Student: This site mixes acidic side chains with hydrophobic patches and exposed backbone. How can a binder cover the greasy parts while satisfying the polar groups beside them? The target is a short-chain dehydrogenase from Clostridia, possibly just one domain.

Target: MSKFEFGIIENFENDKWYSKYEPEKYNCVSVNDDTIDKIMEGYHDELAKIKTYFQTKSQEGRGIDYAGVTLIPPESLEGFLAVIKKANERLKDKELEDLVKKINEAKACGKHIICYGL

Starting 86-residue minibinder: SEEERQLREFEKALKSPEKKARGKKVYERAAKIFGPRDPKLKELLEEAIEAIDRKDPEEILAWAMAIGEHPEGFFMRNAGYALIRD

Backbone model:
Amino acid sequence: MSKFEFGIIENFENDKWYSKYEPEKYNCVSVNDDTIDKIMEGYHDELAKIKTYFQTKSQEGRGIDYAGVTLIPPESLEGFLAVIKKANERLKDKELEDLVKKINEAKACGKHIICYGL
Amino acid sequence: SEEERQLREFEKALKSPEKKARGKKVYERAAKIFGPRDPKLKELLEEAIEAIDRKDPEEILAWAMAIGEHPEGFFMRNAGYALIRD
């Protein structure tokens, strides 16, 4: 079943292409595709303001890839956290609670989140 | 080249009923989410779905690139991932 995966990159490598699907390497939490769809529909504009990278640090972008690999840098985690918390005030989803914990962990350690889209 | 590598992955994926179904489902879901805001992006996603049914890897690559280069396609920068991912 389709789902997004969110993990922490402990030792970020600036020149590495994070293109391989290996969520177990980053201790990912999962968010169901239906929940992600509601967030993408409801918070499109907010997500679009969040600076991210696609597969590698040299490919600047914004928001979270619906299909693909997104890197959320430490400086963007507060903004991402705010969107997820706001969405979960309405959705009240256990998986989003776990994602909030993962984001806070990454934020406290100053680390990147890797996100695997569908 | 990277394009040649992607074409080989598309050819392989098109032989897999599971990967074809997953790719089409992802594109269909994306069209539902982003389409109301952008009819052109919806059109591109629908063309990509038809390309999967025609089993034409070069057409899929062309539509995936068009989706990623579209100004509002930034949520789908690597659209081909939906088809070739494990």

Tutor: Every structure and outcome here is computed rather than measured, and each effect comes from comparing how predicted interfaces score. Each variant is judged against the parent sequence, the best design so far. Substitutions always refer to the binder.

Student: What does R37F do in helix 2?

Tutor: It is predicted to be harmless. Arg37 forms a salt bridge with target Asp45 and a hydrogen bond to target His44, while phenylalanine only rests against His44. Those polar links seem dispensable here, but without a gain the parent stays.

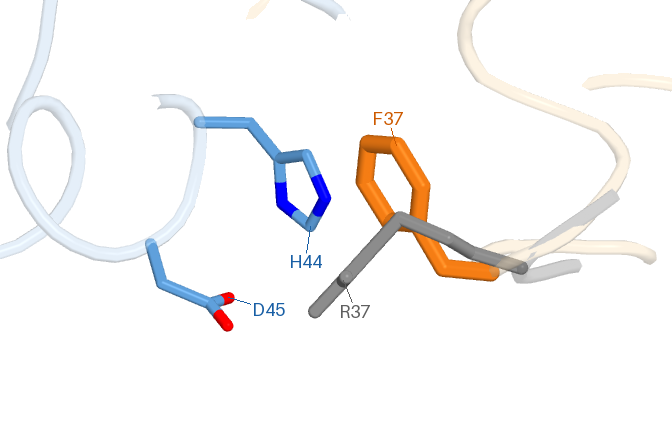
R37F near target His44 and Asp45, with the old side chain gray, the new one orange and target residues blue. Only one of the repeated predictions is pictured each time, with dashes for its possible hydrogen bonds; the text goes by what most predictions agree on, which may be fewer bonds.

Student: And V26T+R77A+D86N?

Tutor: This variant underperforms badly in silico. In helix 2, Val26 touches target Tyr66 and Leu118, whereas the more polar threonine keeps only Tyr66. Binder Arg22 and Tyr81 also let go of Leu118. In the loops, Ala77 still reaches target Phe54 and position 86 remains peripheral. Uncovering Leu118 may matter, though no substitution is isolated.

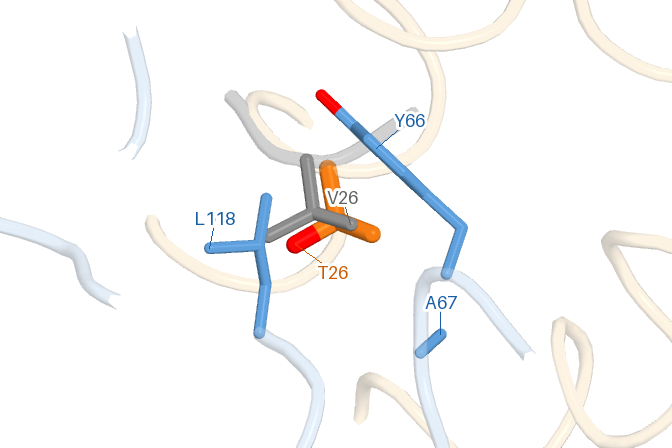
V26T beside target Tyr66, Ala67 and Leu118.

Student: How about R29K+Y81W?

Tutor: It is superior by the score and becomes the parent sequence. Lys29 in helix 2 keeps salt bridges to target Asp33 and Asp37, losing arginine's links to Asp34 and the Tyr66 hydroxyl or backbone. In helix 5, Trp81 retains target Ala67, Gly68 and Val69 and trades Leu118 for Tyr21 and Tyr116. Its broader ring plausibly covers this patch better, but the pair shares the credit.

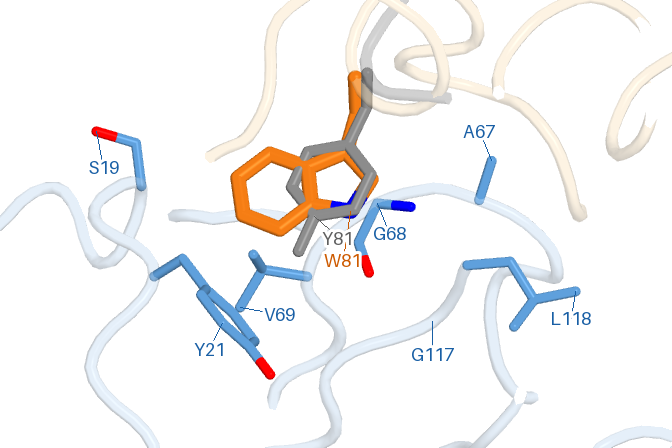
Y81W among target Tyr21, Ala67, Gly68, Val69 and Leu118.

Student: What follows from F75Y+W81Q?

Tutor: It is predicted to weaken binding. Loop residue 75 keeps its backbone hydrogen bond to target Tyr66, and the tyrosine touches target His44. Gln81, however, retains only Gly68 from the tryptophan's patch, so lost aromatic coverage is a likely cost.

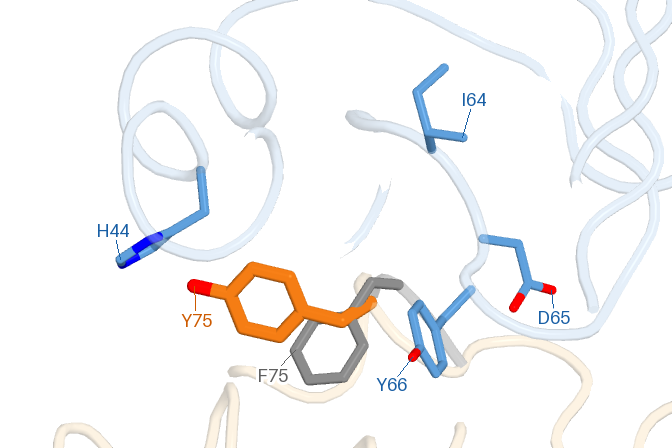
F75Y near target His44, Asp65 and Tyr66.

Student: What about R22D+F75A?

Tutor: That is far inferior by the score. The model cannot place the binder with confidence, so new contacts are unreadable. In the parent, Arg22 in helix 2 only grazes target Leu118, while Phe75 bonds to the Tyr66 backbone. Removing the ring might unsettle that loop, or the added acid might suit this acidic target poorly.

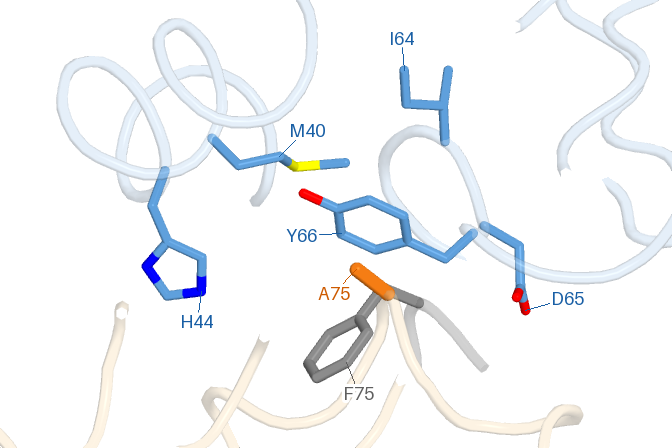
F75A with target Met40, His44 and Tyr66.

Student: Take R77L+A82Y+R85Y.

Tutor: The prediction is that it is very harmful. The binder shifts, and Leu77 moves from target Phe54 to Asp65 and Tyr66. Neither tyrosine finds a lasting partner, so Arg85's hydrogen bonds to target Tyr21 and Gly117 disappear. Binder Trp81 loses much of its patch too. Perhaps the end of the binder cannot accommodate these rings.

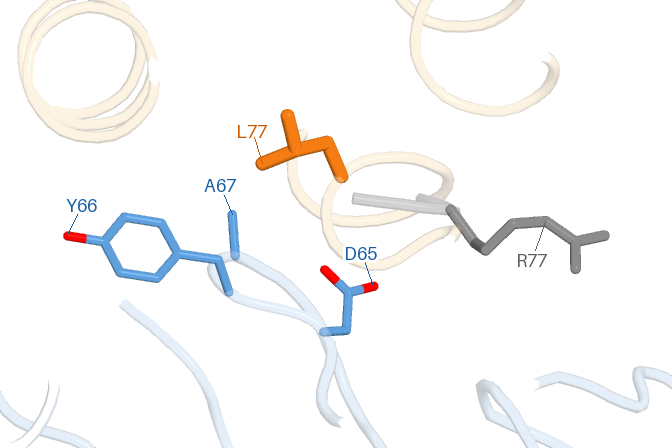
R77L near target Asp65, Tyr66 and Ala67, with the old binder overlaid on the new pose.

Student: And F74G alone?

Tutor: It underperforms in silico. Loop residue Phe74 lies against target His44, Ala48 and Arg62, while glycine merely brushes Arg62 and Asp65. Lost packing or a floppier loop could explain that.

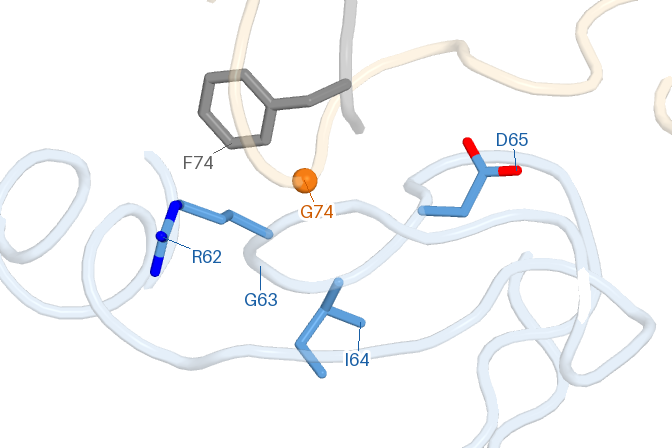
F74G near target Arg62 and Asp65, with the old binder overlaid on the new pose.

Student: How does A82K fare in helix 5?

Tutor: It is inferior by the score. Alanine hardly reaches target Ala67 and Leu118, whereas lysine packs against Leu118 and hydrogen-bonds to its backbone. Binder Arg85 loses its bond to target Tyr21, however, so the long side chain may disturb its neighbor.

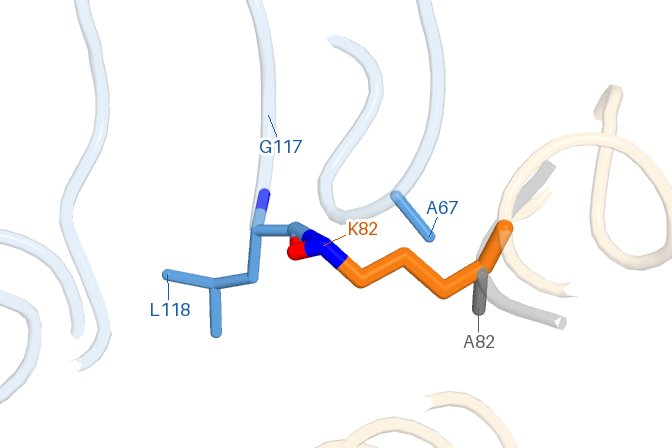
A82K beside target Ala67, Gly117 and Leu118.

Student: And A82T?

Tutor: This is predicted to strengthen binding, and it becomes the parent. Threonine also bonds to the target's Leu118 backbone, but additionally packs against Ala67 and makes a backbone-to-backbone hydrogen bond with it. Binder Trp81 gains a bond to target Ser19, and Asn78 one to Asp65. A compact side chain offering both a hydroxyl and a methyl seems to fit this spot.

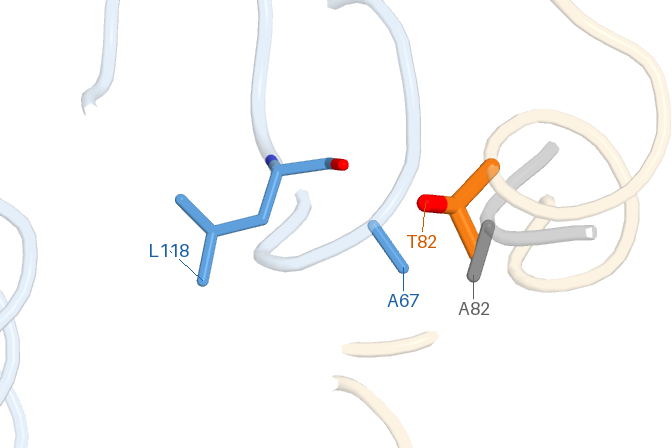
A82T beside target Ala67 and Leu118.

Student: What happens with K29I+F34L+F74Y?

Tutor: It underperforms by a wide margin in silico. Ile29 cannot form the salt bridges to target Asp33 and Asp37. In the same helix, Leu34 loses the phenylalanine's contacts with target Met40, His44 and Tyr66. Tyr74 adds a hydrogen bond to His44, which apparently cannot offset the losses.

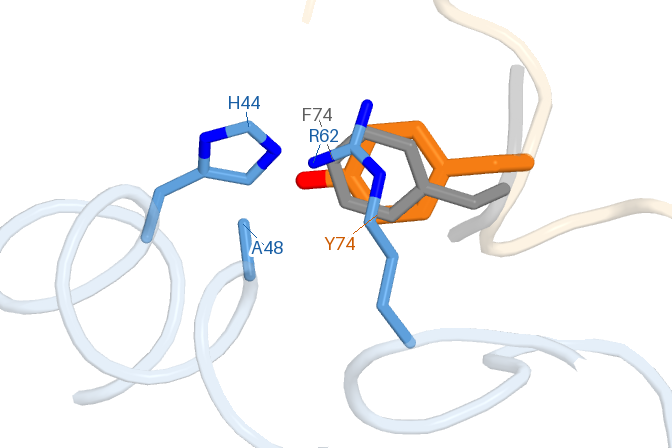
F74Y near target His44, Ala48 and Arg62.

Student: What about the charge reversal E72K?

Tutor: It is predicted to be harmful. Loop residue Glu72 pairs with target Arg62, and lysine finds no stable partner. Binder Phe75 also slips off target Ala48. Despite the target's many acids, this corner appears to prefer a negative charge.

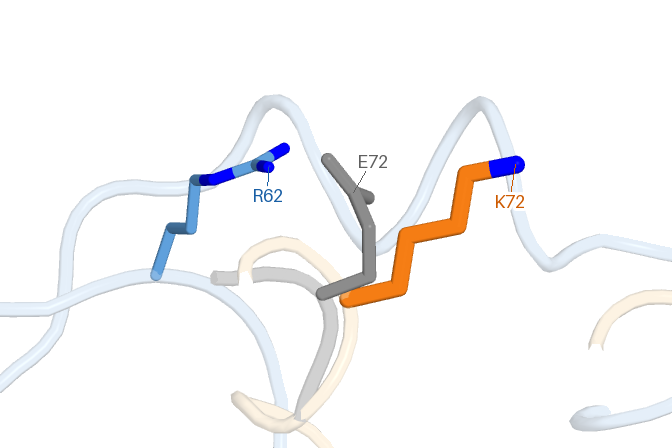
E72K near target Arg62.

Student: And P36K+R37F in helix 2?

Tutor: The pair is inferior by the score. Lys36 gains a salt bridge to target Glu41, where proline had no steady contact, and Phe37 keeps touching target His44. Binder Phe75 loses target Ala48, but the contacts do not clearly explain the result.

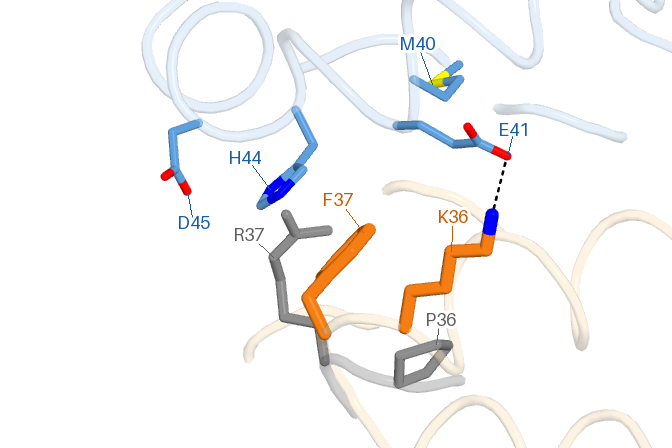
P36K+R37F near target Glu41, His44 and Asp45.

Student: How does W81K+T82N compare?

Tutor: It is predicted to weaken binding greatly. Lys81 abandons the tryptophan's whole patch for target Gln55. Asn82 touches target Ala67 and Leu118 but lacks threonine's hydrogen bonds. Both helix 5 anchors are disrupted together, so their shares are unknown.

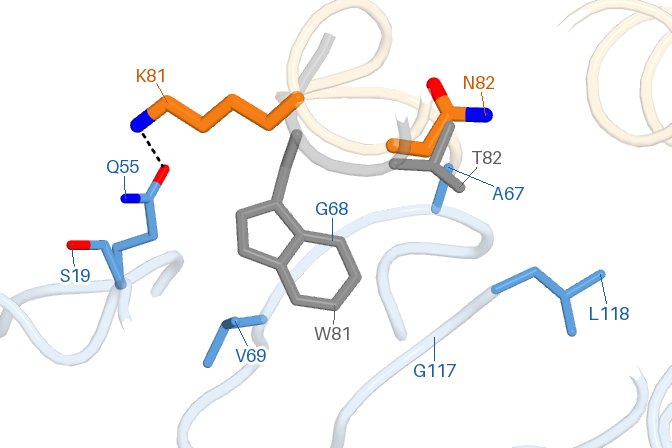
W81K+T82N near target Gln55, Ala67, Val69 and Leu118.

Student: What of R22E+K29S+A79Q?

Tutor: It is far inferior by the score. Ser29 hydrogen-bonds to target Tyr66 but gives up the salt bridges to Asp33 and Asp37. Glu22 and helix 5's Gln79 lose the faint contacts their predecessors had, and binder Thr82 loses its backbone bond to target Ala67. Stripping positive charge from helix 2 is a plausible cause.

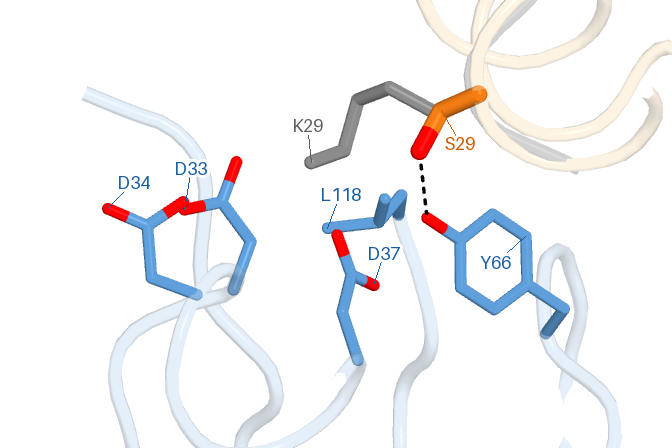
K29S near target Asp33, Asp37 and Tyr66.

Student: And P36K+F74N+R77K?

Tutor: It outperforms the parent in silico and replaces it. This time Lys36 has no steady partner. Asn74 leaves the phenylalanine's site at target Ala48 and Arg62 for Phe54, while Lys77 keeps Phe54 and adds a backbone hydrogen bond to target Asp65. The loop may sit better, though no single substitution can claim the gain. Position 74 evidently need not be aromatic.

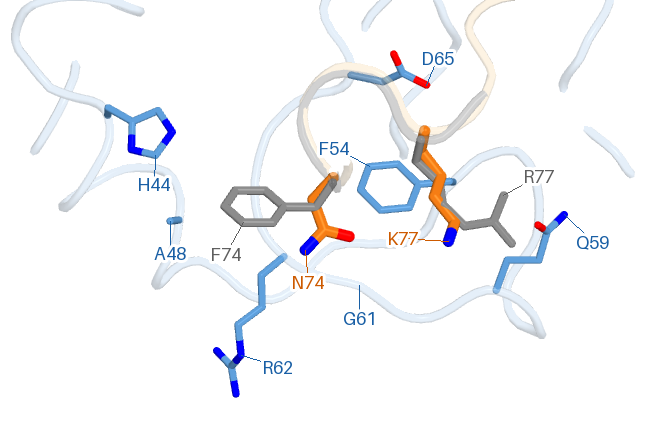
F74N+R77K near target Ala48, Phe54, Arg62 and Asp65.

Student: What does A30Y+I33V+R85Q do?

Tutor: It is predicted to be very harmful. In helix 2, Tyr30 adds hydrogen bonds to target Asp65 and Tyr66, while the shorter Val33 loses target Asp37. Gln85 leaves target Tyr21 and Leu118 for Phe54. The binder shifts, and its Phe34 loses target Met40 and Tyr66. A bulky ring replacing alanine may pry the helix out of place.

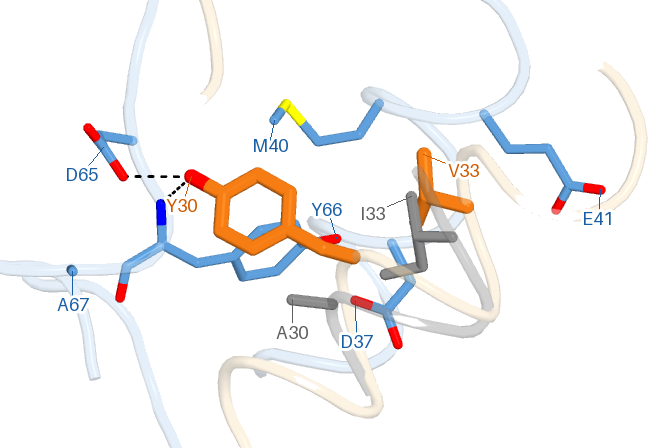
A30Y+I33V near target Asp37, Met40, Asp65 and Tyr66.

Student: Which design is best overall, and what does this target want?

Tutor: The best carries R29K+P36K+F74N+R77K+Y81W+A82T and is far superior to the start by the score.

Final sequence: SEEERQLREFEKALKSPEKKARGKKVYEKAAKIFGKRDPKLKELLEEAIEAIDRKDPEEILAWAMAIGEHPEGNFMKNAGWTLIRD

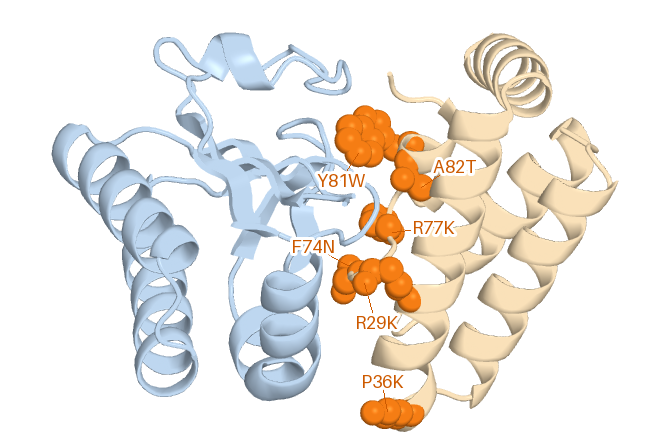
The final complex, with the target pale blue, the binder pale orange and side chains that differ from the start as orange spheres.

Tutor: The predictions favor nonpolar binder side chains around target Tyr66 and Met40: Val26, a small Ala30, Ile33, Phe34, Phe75 and Met76. They favor a positive residue at 29 facing target Asp33 and Asp37, and an acid at 72 near target Arg62. The binder's loop backbone bonds to target Asp65 and Tyr66, while Asn74 and Lys77 cover Phe54. Beyond it, the predictions favor a broad aromatic at 81, compact threonine at 82, and arginine at 85 reaching target Tyr21 and Leu118.

They disfavor glycine at 74, lysine at 72 or 82 and, judging only from combined substitutions, replacing Trp81 with a polar side chain, removing the charge at 29 or adding bulk at 30. A new hydrogen bond or salt bridge alone does not ensure a better prediction, especially when neighboring contacts are lost.